# An antibody against the strand edge and helix of a cation transporter

A glycine sat in the middle of this site, at the edge of a strand, offering a partner nothing but backbone. To one side lay a helix rich in charged residues, and to the other a largely nonpolar strand surface. The target was a cation transporter from Gammaproteobacteria, and the binder was an antibody Fv.

Target sequence: MTEITVNGMTCTSCATHVKDALEKIPGVNAAVVSYPESRAQVMADTAVSHNQLLAAIAALGYQGSIRVGEFKDEPKIRDALECAGVHIALIGSGG

Starting design: VH: QVQLVQSGAEVKKPGASVKVSCKASGYNIAYNKMHWVRQAPGQGLEWIGEFVAQFDYTNYNEKFKSKATMTVDTSTNTAYMELSSLRSEDTAVYYCASGMRGLDGMLNYYWGQGTLVTVSS VL: DIQMTQSPSSLSASVGDRVTITCSASSSVSDNYWYQQKPGKAPKLLIYDTDNLASGVPSRFSGSGSGTDYTFTISSLQPEDIATYYCQQSSSYPYTFGQGTKVEIK

Predicted starting complex, target first:
């Protein structure tokens, strides 16, 4: 099990997109992403590198780091529109 | 090979409860996401919820949050779903399903055979 | 909730015909899945991640689309393809299925 701090998410919708991206990685068995906790939990085959997980998060415009302790939250002032905008930009232009 | 085997059909009266089982073989239920889905006779599919036992994670469709309770016994590799306060509109086939994405990127999806729950007076 | 609307609800076609089913989402989704269900059987995954064939699925089945508009195609309908087909999204909770498209042979 790998825990990842995910910064930059602004709503529950963002967390669902991160979960979807992680679960599409070859060898990932399950992913659970929490917006309030800025956390992703990933169950994956040992052949799946941490870099693959972090790259998928970065591709959505968020910052991931392998979690080694307590949450390192920053104040968020983004709204649902920014989250929706990131979602549209990362998963399709035709939204 | 991966197989999901569900408990047999049930007939219940309104107001009763039922507990459906889904025994997994060929993989460890604790490390994979599992879903429950229902299908009323002649109707489409409805997602009830999902869980990941290793994360102590459950997520229910709001429609079923007060109706269904998903549990797991990792020692017997068996998932359960309990439906409470049964009504006639709960008559359906209930399925467990689990997906596994291999290192080749291929998604394999396995479904139980379904459990018919009939609620009638 | 994201509503998935399939079109048509049913169709009848001849062996060898090209069959197209559409699935429209009420808001943008990132991917879509297609299932085949024969009477008395559990659904079977045919297409995952919009356009990938599941293991053992014949190449006459295909999927495409993005955003709100997704398409499922059977390039040459076979007798064993008589079934109901469902699309599904997993981009937003709750996960939702289309209402189904029943495919029959003329």
């Amino acid at each position: 099990m790998t825990e990842i701090t995910v910064n930059g998410m602004t709503c529950t919708s963002c967390a669902t997109h991160v979960k979807d991206a992680l679960e599409k990685i070859p060898g990932v068995n399950a992913a659970v992403v929490s917006y309030p906790e800025s956390r992703a939990q990933v169950m994956a085959d040992t052949a799946v590198s941490h870099n693959q997980l972090l790259a998928a998060i970065a591709a959505l415009g968020y910052q991931g780091s392998i979690r080694v302790g307590e949450f390192k939250d920053e104040p968020k002032i983004r709204d649902a529109l920014e989250c929706a905008g990131v979602h549209i930009a990362l998963i399709g232009s035709g939204g | 090979q991966v197989q999901l085997v569900q408990s047999g059909a049930e007939v219940k009266k309104p107001g009763a409860s039922v507990k459906v089982s889904c025994k997994a073989s060929g993989y460890n239920i604790a490390y994979n996401k599992m879903h429950w889905v229902r299908q009323a006779p002649g109707q489409g599919l409805e997602w009830i919820g999902e869980f990941v036992a290793q994360f102590d994670y459950t997520n229910y469709n709001e429609k079923f949050k007060s109706k269904a309770t998903m549990t797991v016994d990792t020692s017997t590799n068996t998932a359960y779903m309990e439906l409470s306060s049964l009504r006639s509109e709960d008559t359906a086939v209930y399925y467990c399903a689990s997906g596994m994405r291999g290192l080749d990127g291929m998604l394999n999806y396995y479904w139980g055979q379904g459990t018919l729950v009939t609620v009638s007076s | 909730d994201i509503q998935m609307t399939q079109s048509p609800s049913s169709l009848s076609a001849s062996v060898g015909d090209r069959v197209t089913i559409t699935c429209s989402a009420s808001s943008s989704v990132s991917d879509n899945y297609w299932y085949q269900q024969k009477p008395g059987k559990a659904p079977k995954l045919l297409i995952y991640d919009t356009d990938n064939l599941a293991s053992g699925v014949p190449s006459r089945f295909s999927g495409s689309g993005s955003g709100t508009d997704y398409t499922f195609t059977i390039s040459s309908l076979q007798p064993e393809d008589i079934a109901t087909y469902y699309c599904q999204q997993s981009s937003s909770y709750p996960y939702t299925f289309g209402q189904g498209t029943k495919v029959e042979i003329k």

Nothing was tested at the bench, so every structure and every change in binding here was a model's prediction. Residues are numbered sequentially along each chain, not by an antibody scheme, and the binder's are marked heavy or light.

At the start, heavy R101 and G102 made backbone hydrogen bonds with that glycine, target G27. Heavy K33 formed a salt bridge with target E23, and the CDR-H2 loop covered target A30, V32 and M43. The light chain faced the helix, around target K19, D20 and K24.

## Step 1

With heavy G105→A and light S90→A, computed binding went down sharply, so the start remained the working design. Heavy G105 had grazed target P26, and light S90 had used its backbone to hydrogen-bond with target K19. The variant could not be placed reliably. Perhaps the heavy loop needed glycine's flexibility, but the two mutations were not separated.

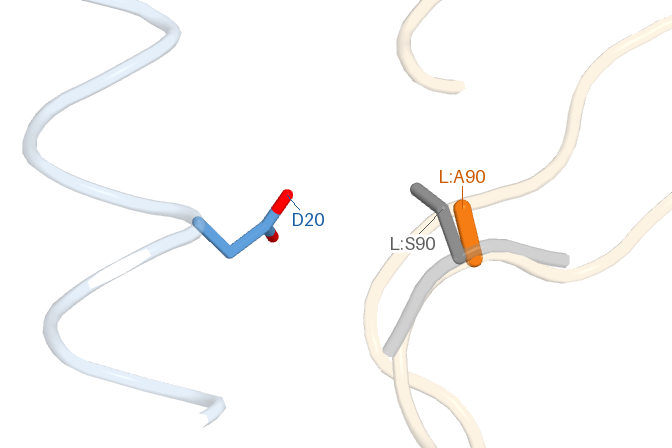
Light S90→A laid onto the earlier pose near target D20, with the old side chain gray, the new one orange and the target blue. Here and below, any dashes link polar atoms that lie close in one sampled model; the discussion ignores those that don't recur across predictions.

## Step 2

Heavy F55→L came out ahead in the prediction and was carried forward. The phenylalanine had rested against target M1, V32, Q41, V42 and M43. Leucine kept target V32, Q41 and M43, while heavy N32 gained contact with target N29. A smaller hydrophobic side chain may have let the neighboring loops settle better.

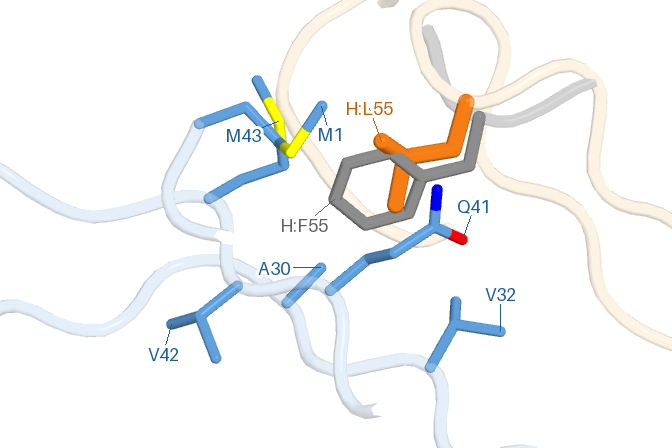
Heavy F55→L among target M1, A30, V32, Q41, V42 and M43.

## Step 3

The calculation strongly disfavored heavy Y57→R, and it was dropped. Tyrosine had lain against target V32, whereas arginine left the complex without a dependable arrangement. A flexible, charged side chain was probably a poor cover for that valine.

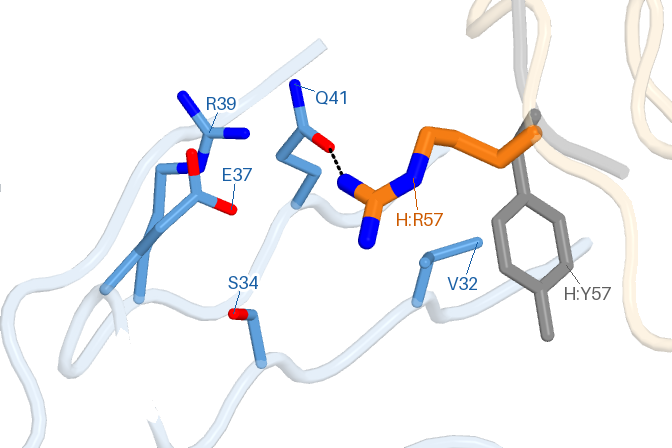
Heavy Y57→R near target V32, S34, E37, R39 and Q41.

## Step 4

Heavy Q54→L with heavy R101→L scored far below the working design. The glutamine had touched target M43. The arginine had stretched along target E23, K24 and P26, hydrogen-bonding to the backbone of E23. Leucine's side chain cannot make that bond, a plausible cost, although no trustworthy structure emerged to show it.

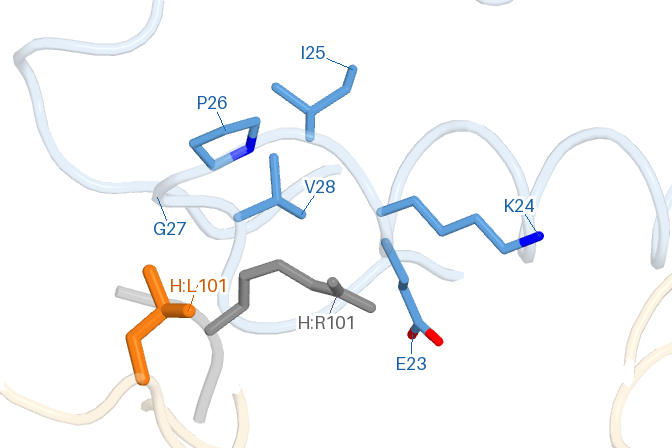
Heavy R101→L overlaid on the earlier pose beside target E23 through V28.

## Step 5

Predicted affinity was much lower with heavy R101→Y alone. The model could no longer settle on a binding arrangement. Arginine's reach and its hydrogen bond to the target E23 backbone apparently suited the end of the helix in a way that a rigid ring did not.

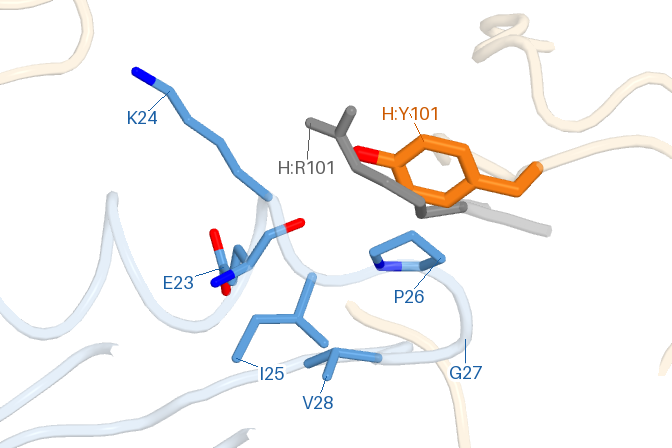
Heavy R101→Y superimposed on the earlier pose, with target E23 through V28.

## Step 6

Heavy Y31→N and light S30→P sent computed binding up, and both entered the working design. Asparagine touched target M43, as tyrosine had. Proline gave up serine's hydrogen bond to target D20 and only brushed that residue. These contacts did not explain the gain, and neither mutation could claim it alone.

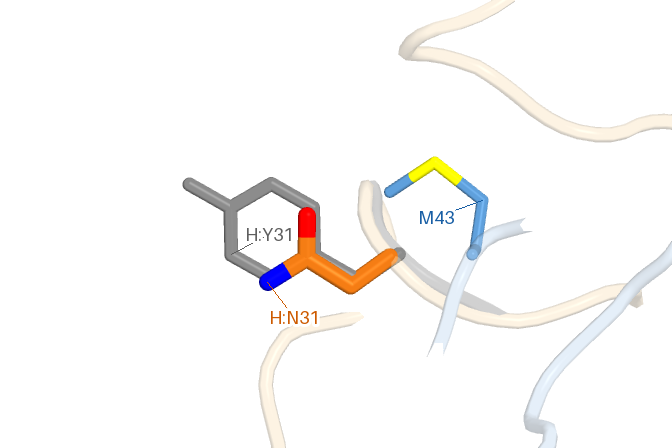
Heavy Y31→N beside target M43.

## Step 7

Heavy M100→Y left predicted affinity about level and was not kept. Methionine had made no lasting contact, while tyrosine reached target N29. Heavy R101 added a backbone hydrogen bond with target V28, but light Y93 lost its contact with target K19, so gains and losses may have cancelled.

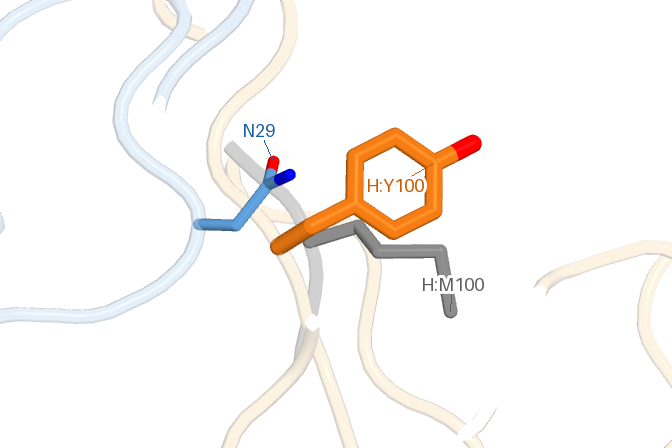
Heavy M100→Y next to target N29.

## Step 8

Heavy L55→R, heavy G102→E, light Y33→F and light S92→P together came out far behind in the prediction. No reliable complex was found. The original light residues had only skimmed the helix. The heavy mutations seemed likelier causes, since they put charge at the patch around target V32 and a side chain where glycine had bonded to target G27.

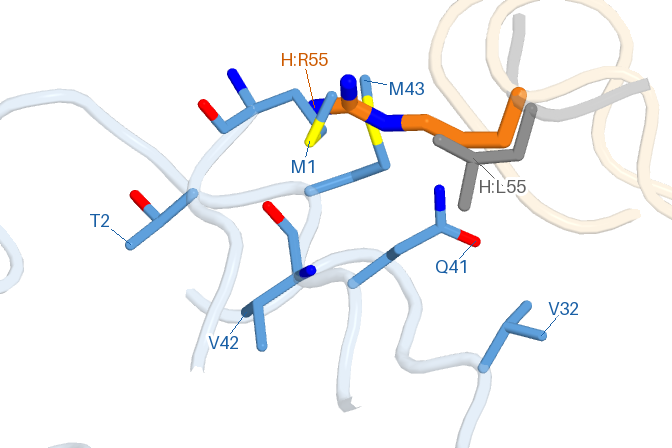
Heavy L55→R laid onto the earlier pose near target M1, V32, Q41 and M43.

## Step 9

Light D49→W drove computed binding down steeply. Tryptophan still touched target K24, as aspartate had, but the antibody shifted. Heavy R101 lost its hydrogen bonds to target E23 and G27, and heavy N32 left target N29. The bulky ring probably could not fit beside the lysine without displacing the heavy chain's contacts.

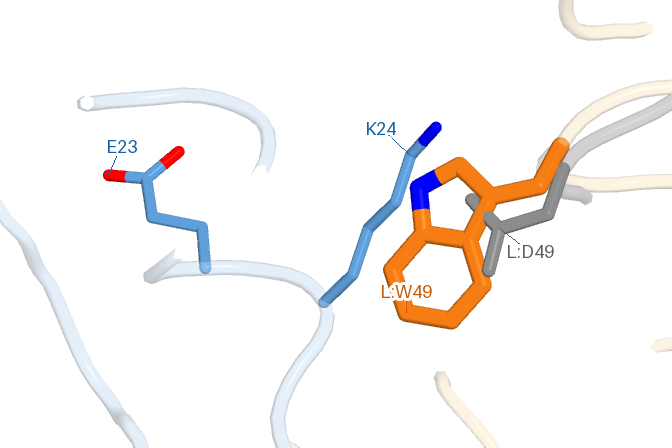
Light D49→W beside target E23 and K24.

## Step 10

The combination of heavy L55→Y, heavy G102→Y, light D31→N and light S90→R was heavily disfavored by the calculation. Its placement on the target was uncertain. It removed the charge that light D31 had paired with target K24, and it enlarged residues facing target V32, G27 and K19. Any of these could have hurt.

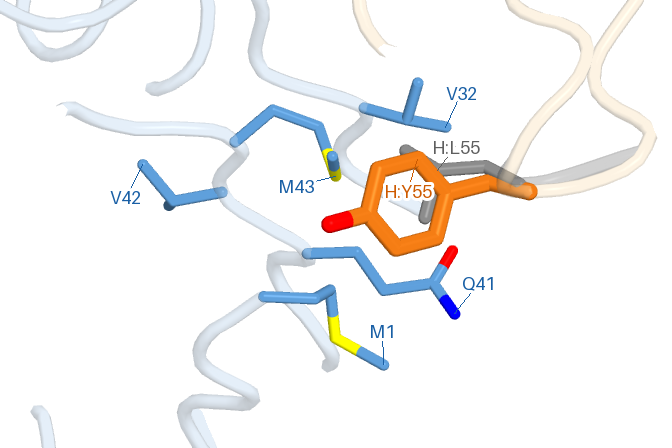
Heavy L55→Y overlaid on the earlier pose among target M1, V32, Q41, V42 and M43.

## Step 11

Heavy N32→R, light P30→S, light S91→D and light Y95→W scored below the working design. Arginine added a hydrogen bond to target N29, and the restored serine made no steady contact. Light D91 replaced a hydrogen bond to target D20 with a probably repulsive pairing of acids, while light W95 lost tyrosine's bond to target K19. Heavy R101 also lost its backbone bond with target G27.

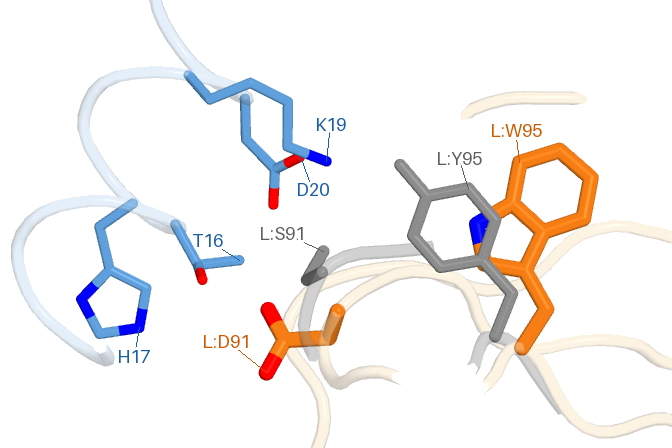
Light S91→D and Y95→W facing target T16, H17, K19 and D20.

## Step 12

Pairing heavy R101→Y with light D31→Y made predicted affinity far lower. The aspartate had sat close to the like charge of target D20, but it had also formed a salt bridge with target K24. No dependable structure resulted. Since the heavy mutation had done similar damage alone, little could be learned about the light one.

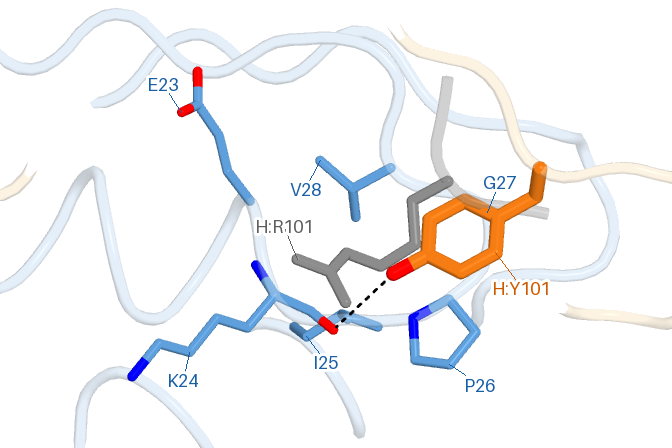
Heavy R101→Y alongside target E23 through V28.

## Step 13

Heavy N32→H scored about even with the working design, which stayed as it was. Histidine leaned on target N29 just as asparagine had, and small contact changes along the helix brought no net benefit. The position appeared to accept either polar side chain.

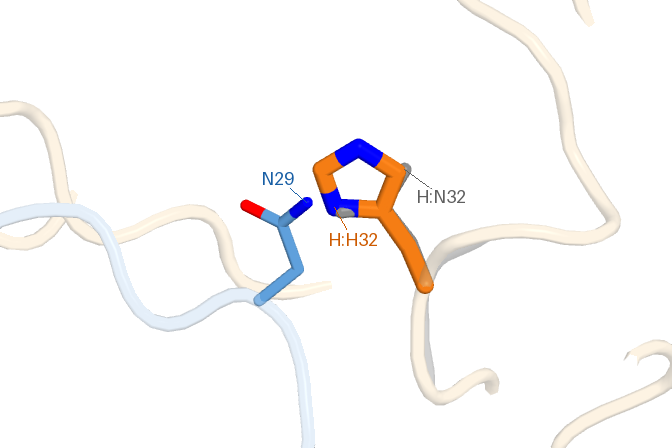
Heavy N32→H against target N29.

## Step 14

Computed binding went far down with heavy Q54→I, L55→F, G102→L and N108→Y. The variant had no convincing placement. Heavy Q54 and L55 had shared target M43, while heavy N108 had made no regular contact. Leucine may have obstructed the close backbone approach of heavy G102 to target G27, though that mutation was not isolated.

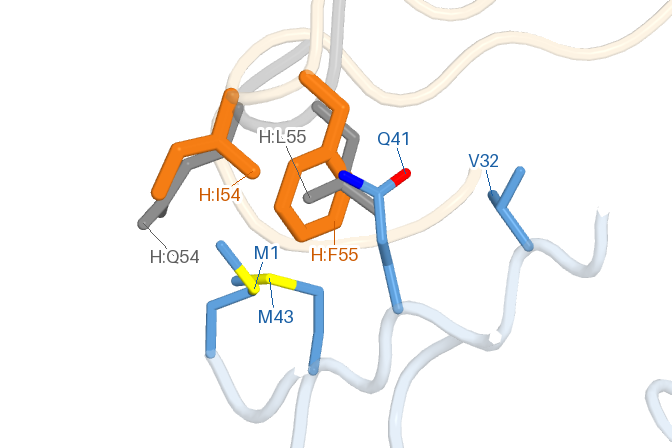
Heavy L55→F and Q54→I laid onto the earlier pose near target M1, V32, Q41 and M43.

## Step 15

Heavy N32→H, heavy M100→Y, light N32→V and light S91→I were favored by the calculation, and all joined the working design. Heavy H32 and Y100 both met target N29, and heavy R101 gained a backbone bond with target V28. Light I91 traded serine's hydrogen bond to target D20 for packing against target H17 and D20, plus a backbone hydrogen bond to target T16. Light position 32 made no steady contact before or after.

Each heavy mutation had been neutral alone, so the gain presumably came from the light mutations or from the combination.

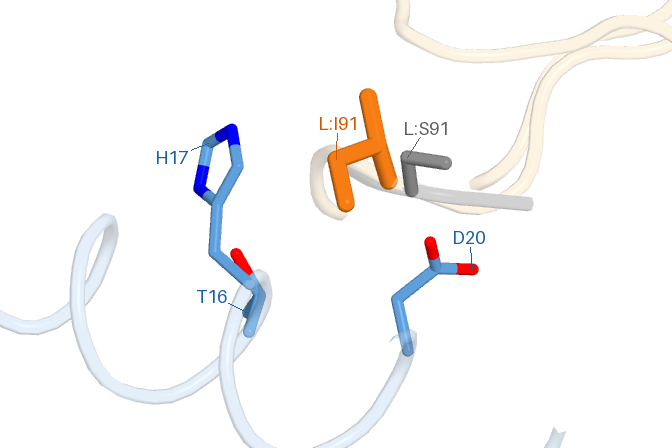
Light S91→I beside target T16, H17 and D20.

## Step 16

Heavy L103→E, light D31→E, light Y33→M and light Y95→L fell far behind in the prediction. Heavy L103 had nestled against target G27, D45 and A47, and glutamate instead brought a like charge close to D45. Light E31 preserved the salt bridge to target K24, but light M33 and L95 made no lasting contact, which removed a hydrogen bond to target K19. Repulsion and lost contacts probably both contributed.

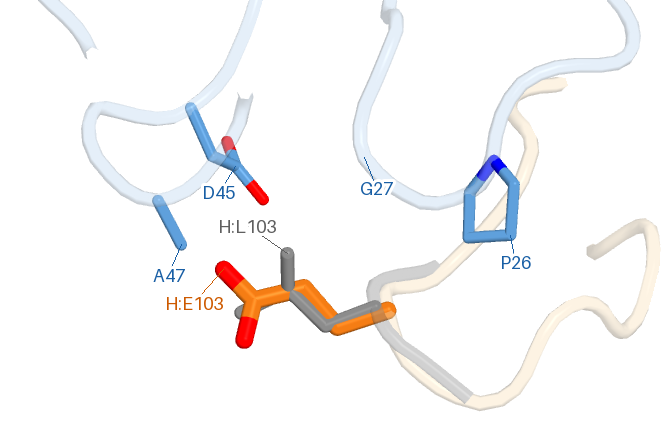
Heavy L103→E among target P26, G27, D45 and A47.

## Step 17

With heavy V52→I, heavy Q54→V, heavy L103→H and light D49→E, predicted affinity was much lower. Heavy I52, heavy V54 and light E49 kept their respective partners, target A30, M43 and K24. Histidine hydrogen-bonded to target D45 but no longer covered G27 or A47. Heavy Y100 also left target N29, and heavy R101 lost its bond with target V28, suggesting that CDR-H3 had loosened.

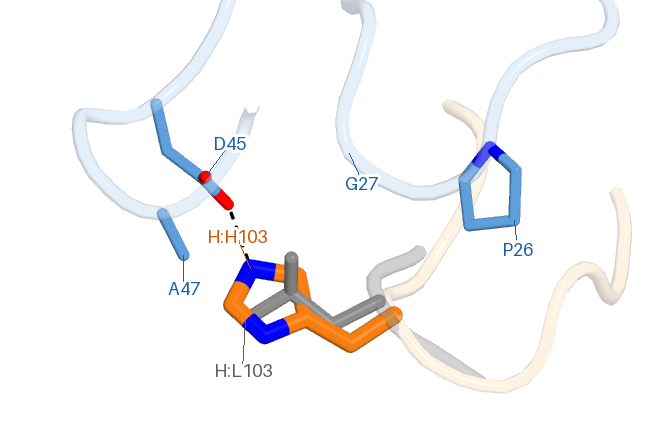
Heavy L103→H near target P26, G27, D45 and A47.

## Step 18

Heavy L103→I left computed binding essentially unchanged, and leucine stayed. Of leucine's partners, isoleucine retained only target D45, and heavy R101 lost its hydrogen bond to target E23. The contacts did not explain why this cost so little, but they cautioned against crediting that one bond with all of the arginine's value.

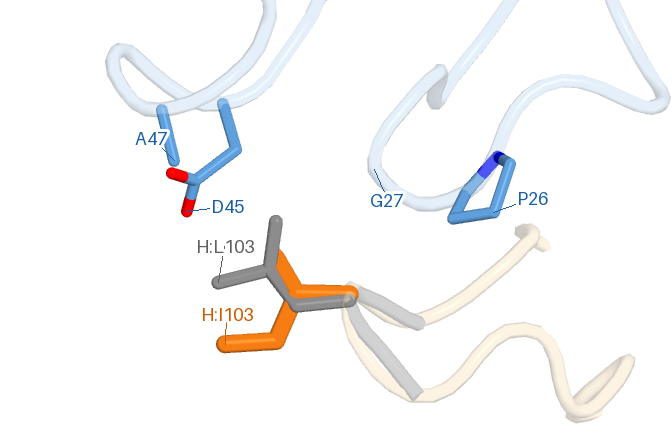
Heavy L103→I with target P26, G27, D45 and A47.

## The final design and what this target wanted

The best design was the one from step 15, which scored far above the start in the prediction. It carried heavy Y31→N, N32→H, F55→L and M100→Y, together with light S30→P, N32→V and S91→I.

Final design: VH: QVQLVQSGAEVKKPGASVKVSCKASGYNIANHKMHWVRQAPGQGLEWIGEFVAQLDYTNYNEKFKSKATMTVDTSTNTAYMELSSLRSEDTAVYYCASGYRGLDGMLNYYWGQGTLVTVSS VL: DIQMTQSPSSLSASVGDRVTITCSASSSVPDVYWYQQKPGKAPKLLIYDTDNLASGVPSRFSGSGSGTDYTFTISSLQPEDIATYYCQQSISYPYTFGQGTKVEIK

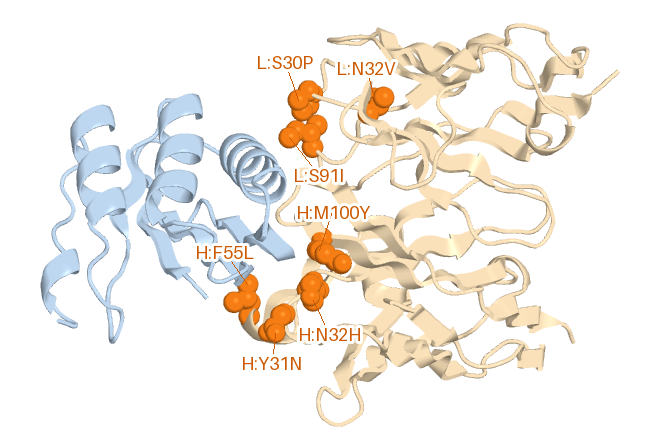
The whole final complex, with the target pale blue, the binder pale orange and side chains that differ from the start as orange spheres.

In the confidently modelled final interface, CDR-H3 lay backbone to backbone with target G27 and V28. The predictions favored keeping arginine at heavy 101 and an aliphatic residue, leucine or isoleucine, at heavy 103. They also pointed to glycine at heavy 102, although it was only ever replaced alongside other residues.

Over target V32 and M43, they favored leucine over phenylalanine at heavy 55 and tyrosine over arginine at heavy 57. Along the helix, the favored design set light D31 and D49 by target K24, light Y95 by target K19, and light I91 against target H17 and D20. Heavy K33 kept its salt bridge with target E23 but was never varied.

The predictions disfavored a bulky ring at light 49, as well as combinations that added acids beside target D20 or D45 or removed the tyrosine at light 95. Overall, they favored modest refinements around the strand edge that left its backbone pairing intact.